Client: The target is an EthD domain-containing protein from Xylariales: MAAKNILKVEAFHYKLDSVSDEAFEKYVHQVLTPKWVALVKRHNVLRYTSTITPSTFSKEFGPVLEQTRPGWQMNEAHLTITYYVRNIDEMKAIVADPEYESRGRDTEVGWIDTSKGQVKIGWETTYLEDGKVINTVVDE

The starting nanobody, numbered sequentially along its chain: EVQLVESGGGLVQPGRSLTLSCAASGFTISTYFLGWYRQAPGKQRELVAAILDEFLIYADSVKGRFTISRDNAKNSIYLQMNSLRPEDTALYYCAAFGTGADDNYWGQGTQVTVSS

Structure prediction before any mutation:
């Protein structure tokens, strides 16, 4: 029997160049999230998170990455919104919600470069959580 | 009826100042996210300045030159634009967003043109 999986959906967003990292962080936490979370909760999403990536991490880790994995690239998205759902139909239901525009895309105007973005979808299995190995075996 | 109406745009020479006003009717601005945005031809609409709770936020290109303010008694939002540059030329919109689904409001815009 396969381990229980959760479908992970990541939406990668890019801020407009005119928006500072500090202003963007405030926007995500105080403008975007309060409007969006009510819609997300209504669709019984298992977990919803935002990952904010300031432009400084490429400077800090880029050289390390180039030395250890030449030719690999840092992902440059400034915001990753992650949904944990049971299947793709749950994501389709979110997109079809009549409030999708007013709670989501309308708030992005002036902050997000709407000409850019990527979506990644996959099954996630957890093997280590809170220091405990799960859903696999340890050769001890 | 809910409305945001911008005024104060016009043609000005570089280095001059303008004050934009945005009068709100049909709702009270005191608890809303308030912002000024602009859109130049061929570009995406971008944030210029915002009032977020007690914090004032400015685009890097306008810091030190532009000031956003509000007057709750007049139910109005302002943008003071000093030291104007040709790259500030755009259609300027005010916006007010509440926390619900049906309370995102935009004005129709006022044109600012900075040219010699």
């Amino acid at each position: 029997m396969a381990a229980k999986n959760i479908l992970k959906v990541e939406a990668f967003h890019y801020k407009l160049d005119s928006v500072s990292d500090e202003a963007f962080e405030k926007y995500v936490h105080q403008v975007l999230t309060p409007k969006w979370v009510a819609l997300v909760k209504r669709h019984n999403v298992l977990r919803y998170t935002s990952t904010i990536t300031p432009s400084t991490f490429s400077k800090e880790f880029g050289p390390v990455l180039e030395q250890t994995r030449p030719g690999w690239q840092m992902n440059e998205a400034h915001l990753t919104i992650t949904y944990y759902v049971r299947n793709i139909d749950e994501m389709k239901a979110i997109v079809a919600d009549p409030e999708y525009e007013s709670r989501g895309r309308d708030t992005e105007v002036g902050w997000i470069d709407t000409s850019k973005g990527q979506v990644k979808i996959g099954w996630e299995t957890t093997y280590l959580e809170d220091g405990k190995v799960i859903n696999t075996v340890v050769d001890e | 009826e809910v409305q945001l109406v911008e005024s104060g745009g016009g043609l000005v020479q570089p280095g001059r100042s303008l004050t934009l006003s945005c009068a709100a009717s049909g709702f009270t601005i005191s608890t809303y996210f308030l912002g000024w945005y602009r859109q130049a031809p061929g570009k995406q609409r971008e944030l210029v300045a915002a009032i977020l709770d007690e914090f004032l936020i400015y685009a890097d290109s306008v810091k030190g030159r532009f000031t956003i303010s509000r007057d709750n008694a007049k139910n109005s939002i302002y943008l003071q634009m000093n030291s104007l540059r040709p790259e500030d030329t755009a259609l300027y919109y005010c916006a007010a967003f509440g926390t619900g689904a049906d309370d995102n409001y935009w004005g129709q815009g006022t044109q600012v043109t900075v040219s010699s």

Consultant: Every structure and outcome here is a computed prediction, not a measurement.

Client: With binder mutation A59P, does the nanobody still hold onto the target as well?

Consultant: No, it is predicted to hold less well. A59 in CDR2 grazes target S18, and the variant has no reliable pose. Proline may distort the backbone. The start remains the template, our best design so far.

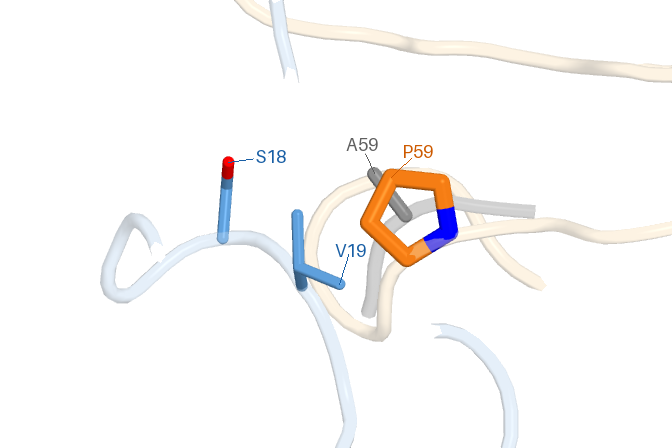
A59P overlaid on the earlier pose near target S18 and V19, with the old side chain gray, the new orange and target residues blue. Only one of the repeated predictions is pictured each time, with dashes for its possible hydrogen bonds; the text goes by what most predictions agree on, which may be fewer bonds.

Client: How would you classify F97N+T99Y+N104D?

Consultant: Affinity-reducing, by prediction. In CDR3, F97 and T99 only skim the target, while N104 hydrogen-bonds to target K35 and the S102 backbone. Aspartate removes a side-chain hydrogen-bond donor, but without a dependable pose the cause stays open.

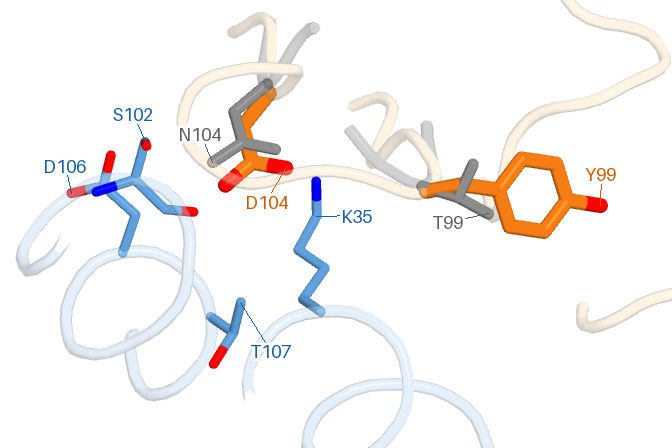
N104D and T99Y overlaid on the earlier pose, near target K35 and S102.

Client: Were the binder to carry F33Y+F55Y+G100D, how would it fare?

Consultant: Likely worse than the template. F33 in CDR1 rests against target V31 and W111, F55 brushes target K26, and G100's backbone hydrogen-bonds to target K35. The variant cannot be placed confidently, and no single mutation can be blamed.

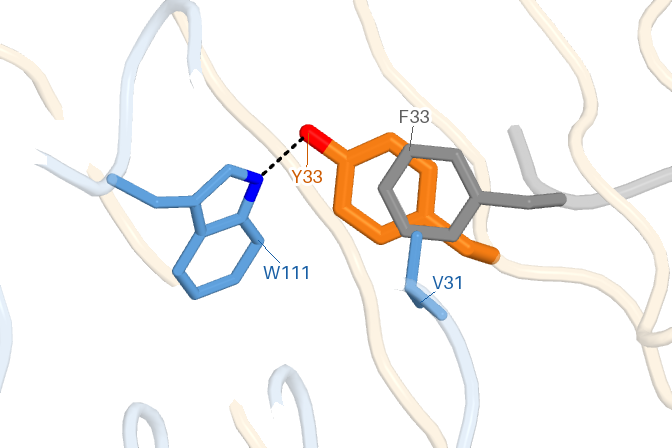
F33Y beside target V31 and W111.

Client: Is binding with F55D stronger or weaker?

Consultant: Much stronger, in the prediction. Where phenylalanine hardly meets target K26, aspartate forms a salt bridge, so this CDR2 position apparently benefits from complementing the lysine's charge. Elsewhere, binder N104 gains a hydrogen bond to target D106, while binder A101 loses packing against target R103. This becomes the template.

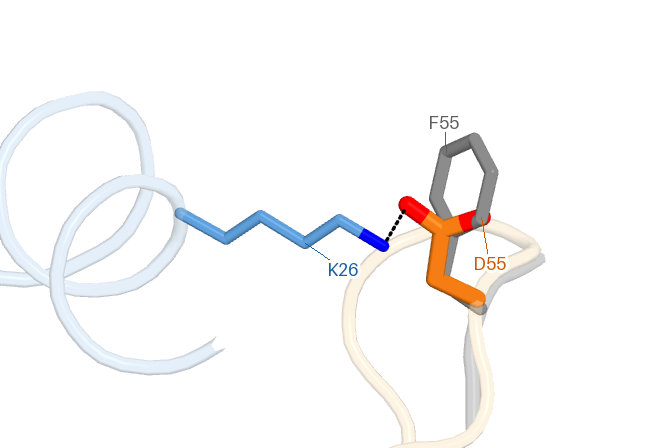
F55D beside target K26.

Client: Is L52I+D53A+T99D an upgrade?

Consultant: Yes, a predicted upgrade, and all three carry forward. In CDR2, I52 keeps leucine's contacts with target Q30 and V31 and trades K26 for W111, perhaps fitting that hydrophobic patch better. Binder residue 53 still grazes target Q30, and residue 99 loses its backbone hydrogen bond to target R103. The credit cannot be divided.

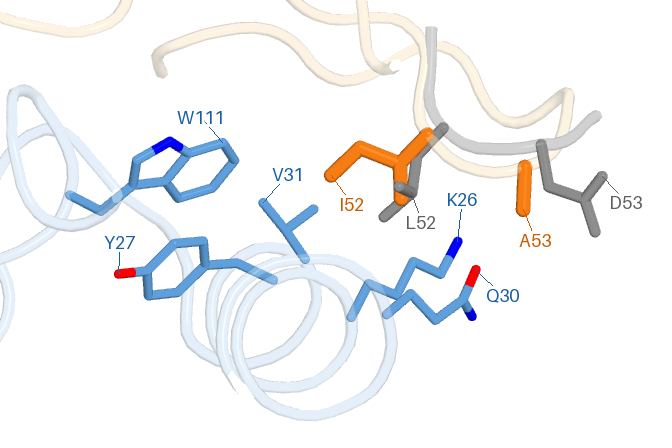
L52I and D53A near target Q30, V31 and W111.

Client: How does I52L+D99S+N104D look for binding?

Consultant: Very poor; predicted binding deteriorates sharply, and no convincing pose emerges. D99 makes little contact, so disturbing I52's packing or N104's hydrogen bonds seems the likelier cause.

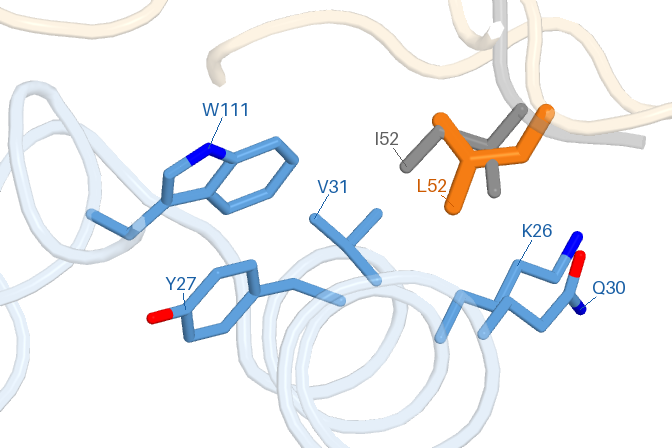
I52L near target Q30, V31 and W111.

Client: Does A53G+I57Q hold on as well as the template?

Consultant: No, it is expected to hold less well. In CDR2, Q57 keeps isoleucine's contacts with target A23 and K26 and adds E22. G53 still skims target Q30, but binder I52 loses target V31, possibly because glycine loosens the loop.

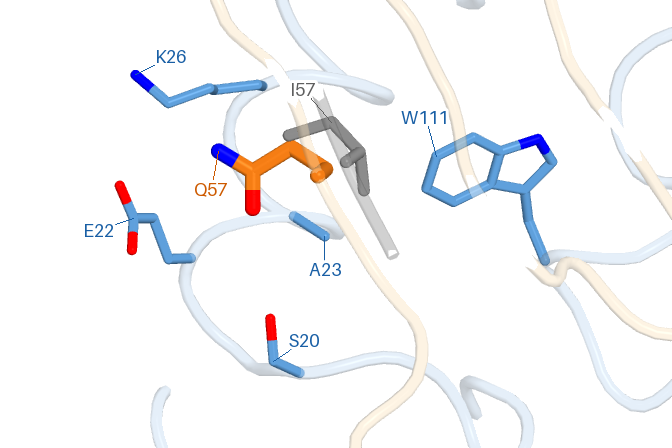
I57Q near target E22, A23 and K26.

Client: How would you classify D55W+I57M+G100R?

Consultant: Strongly affinity-reducing, as modelled. There is no trustworthy pose, but tryptophan cannot preserve the salt bridge to target K26, and arginine may bring an unwelcome positive charge toward target K35. Methionine's effect on I57's packing is unclear.

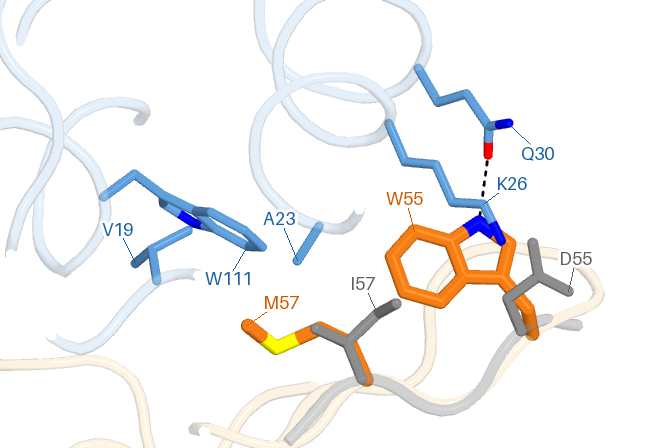
I57M and D55W near target A23, K26 and Q30.

Client: How would a binder carrying I52Y fare?

Consultant: Likely far worse than the template. Tyrosine keeps target Q30 but loses V31 and W111, and binder D55 loses its salt bridge to target K26. The ring is probably too bulky for this spot and displaces the surrounding loop.

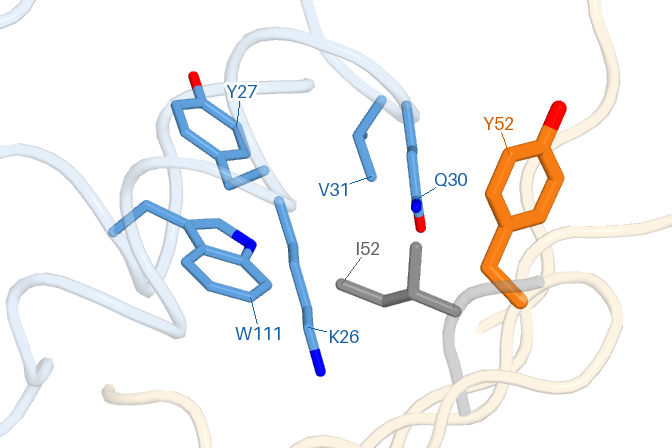
I52Y near target K26, Q30, V31 and W111.

Client: Stronger or weaker with Y32F?

Consultant: Neither; predicted binding is about equal. Neither ring at this CDR1 position makes steady target contact, so the hydroxyl seems dispensable. The template keeps Y32.

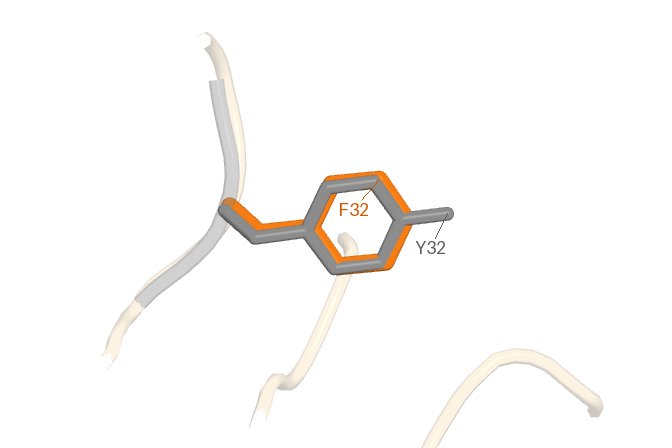
Y32F, with no target residue close enough to draw.

Client: Is I52V+D55S an upgrade?

Consultant: No, a predicted downgrade. The shorter valine retains target Q30 and V31 but no longer reaches W111, while uncharged serine gives up the salt bridge to target K26. Either loss could account for it.

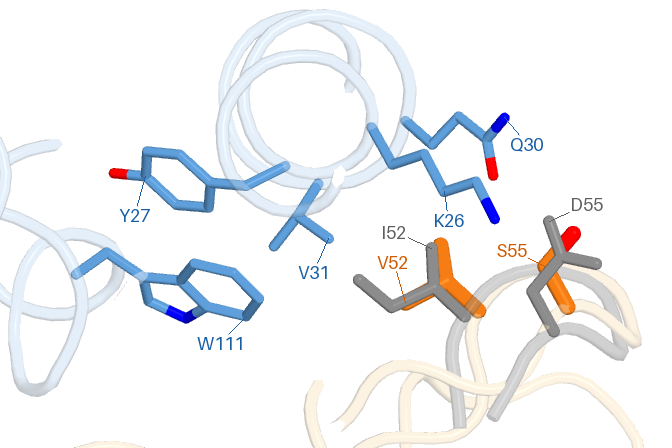
I52V and D55S near target K26, V31 and W111.

Client: How does I52L+A101L look?

Consultant: Poor; modelled binding deteriorates. L52 leans on target K26 instead of W111, reversing the earlier trade. In CDR3, L101 still meets target E99 but lacks alanine's backbone hydrogen bond to target S102. Both changes may contribute.

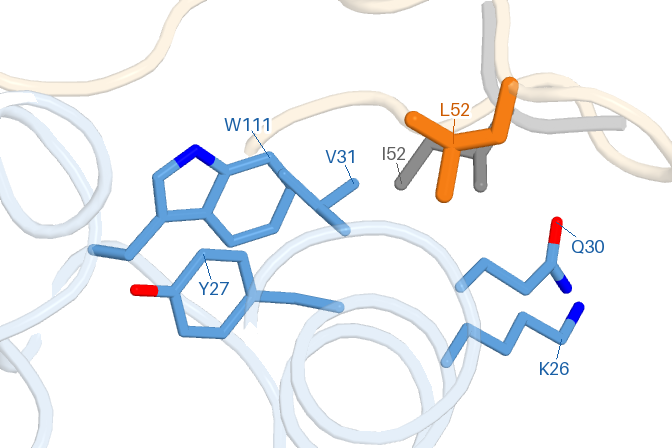
I52L near target K26, V31 and W111.

Client: Does A59Q+N104H hold on as well as before?

Consultant: No, its predicted hold is far weaker. Q59 sits more snugly against target S18, but H104 loses the hydrogen bond to target K35 while keeping the one to S102. Binder D103 also loses its salt bridge to that lysine, and binder D102 approaches the like-charged target E99. Histidine may unsettle this polar network.

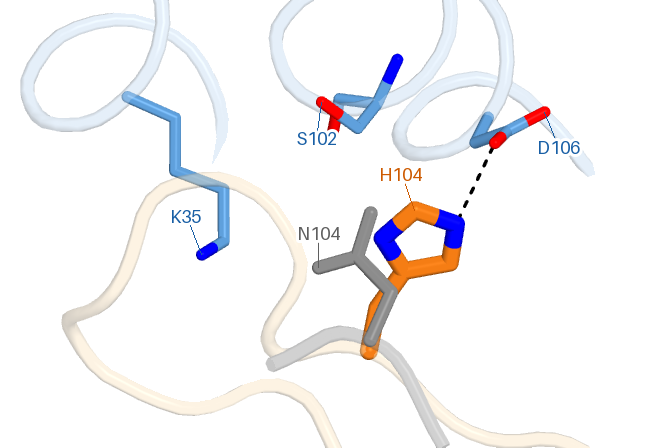
N104H near target K35, S102 and D106.

Client: Which class does D55V+G100N fall into?

Consultant: Affinity-reducing, by prediction. Valine touches target K26 but cannot pair with its charge. N100 preserves the backbone hydrogen bond to target K35, yet binder D103 loses its salt bridge there. The missing charge pair at 55 is a plausible cause, though not isolated.

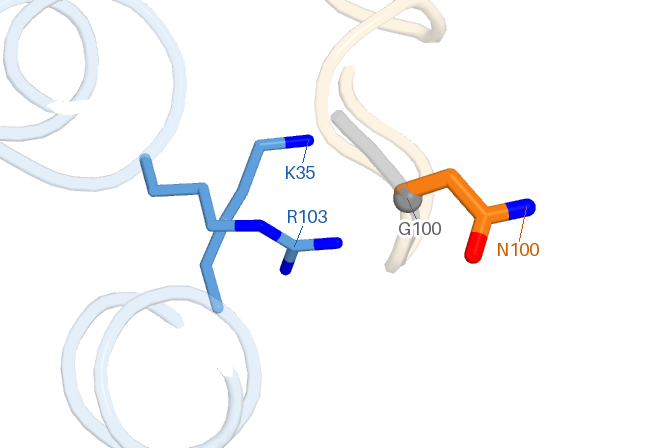
G100N near target K35 and R103.

Client: Were the binder to carry A50V+I52V, how would it fare?

Consultant: Likely far worse, with no reliable pose. A50 in CDR2 lightly touches target W111, so valine might crowd that ring, while shortening I52 could remove packing against it.

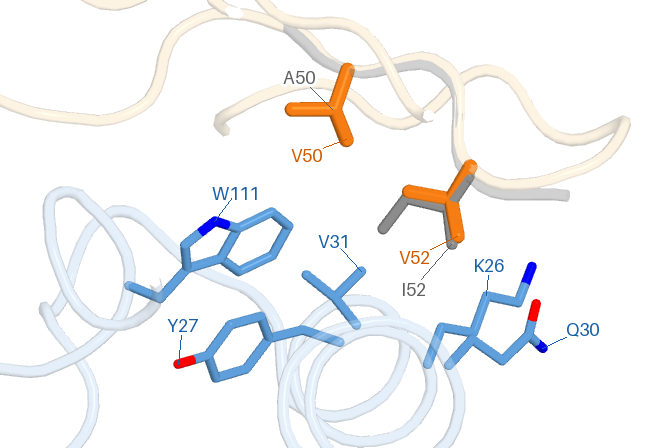
I52V and A50V overlaid on the earlier pose, near target V31 and W111.

Client: Stronger or weaker with F97E?

Consultant: Neither; about equal in the prediction. Glutamate turns glancing contacts into a salt bridge with target K35 and packing against T107. However, binder D103 loses its own bridge to that lysine, so the changes may cancel. The template keeps F97.

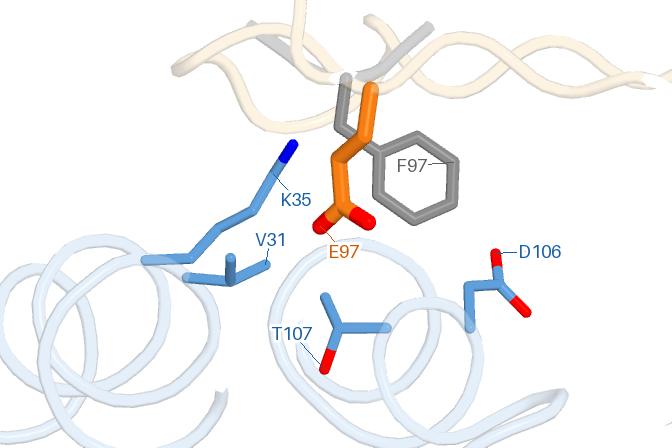
F97E near target K35 and T107.

Client: Is G100E+A101I an upgrade?

Consultant: No, a large predicted downgrade. E100 keeps the backbone hydrogen bond to target K35. I101 retains target E99 and adds packing against R103, but loses the hydrogen bond to S102. These contacts hardly explain so large a drop; perhaps the loop needs small residues here.

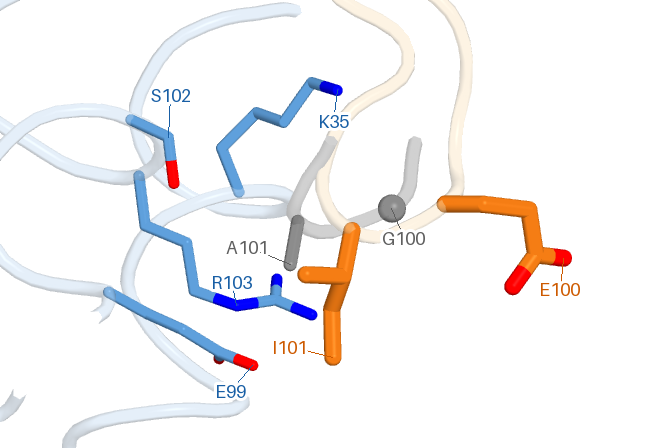
A101I and G100E near target K35, E99, S102 and R103.

Client: How does F33E+A101S look?

Consultant: Promising: predicted binding improves, and this becomes the template. E33 keeps target V31 but leaves W111, which binder Y37 now packs against. S101 loses alanine's contacts with target E99 and S102, while binder Q44 gains hydrogen bonds to target T114. Binder G100 and D103 also lose their links to target K35. This mixed exchange doesn't clearly explain the gain, and neither mutation can claim it alone.

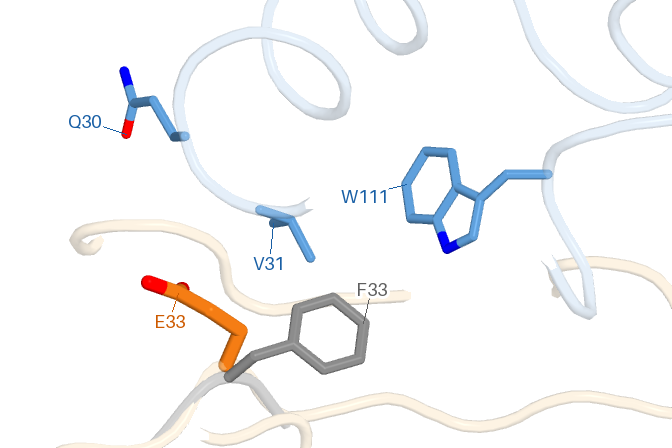
F33E near target Q30, V31 and W111.

Client: Which design ranks best across the rounds?

Consultant: The one carrying F33E+L52I+D53A+F55D+T99D+A101S, predicted to bind far better than the start: EVQLVESGGGLVQPGRSLTLSCAASGFTISTYELGWYRQAPGKQRELVAAIIAEDLIYADSVKGRFTISRDNAKNSIYLQMNSLRPEDTALYYCAAFGDGSDDNYWGQGTQVTVSS

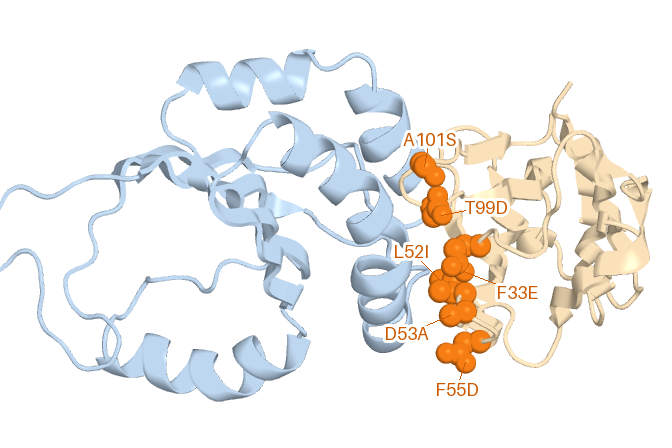
The final complex, with the target pale blue, the binder pale orange and side chains that differ from the start as orange spheres.

Client: What does this target want from a binder?

Consultant: Most clearly, the predictions favor aspartate at binder position 55, paired with target K26. They also favor isoleucine at 52 against target Q30, V31 and W111. Tyrosine there fares far worse, while leucine and valine trail in combined changes. Nearby, the best design keeps a small A50 against target W111 and a hydrophobic I57 against target A23 and K26.

In CDR3, they favor keeping a polar N104, which ends up hydrogen-bonded to target K35, D106 and T107, along with glycine at 100 and a small residue at 101, though that evidence comes from grouped mutations. Framework residues Y37, Q44, R45, L47 and W106 hold the target loop from V109 to T114, and no round tests alternatives.

The predictions argue against losing the charge at 55, adding bulk at 52, 100 or 101, and placing proline at 59. An added salt bridge may also bring nothing when it displaces another, as F97E suggests.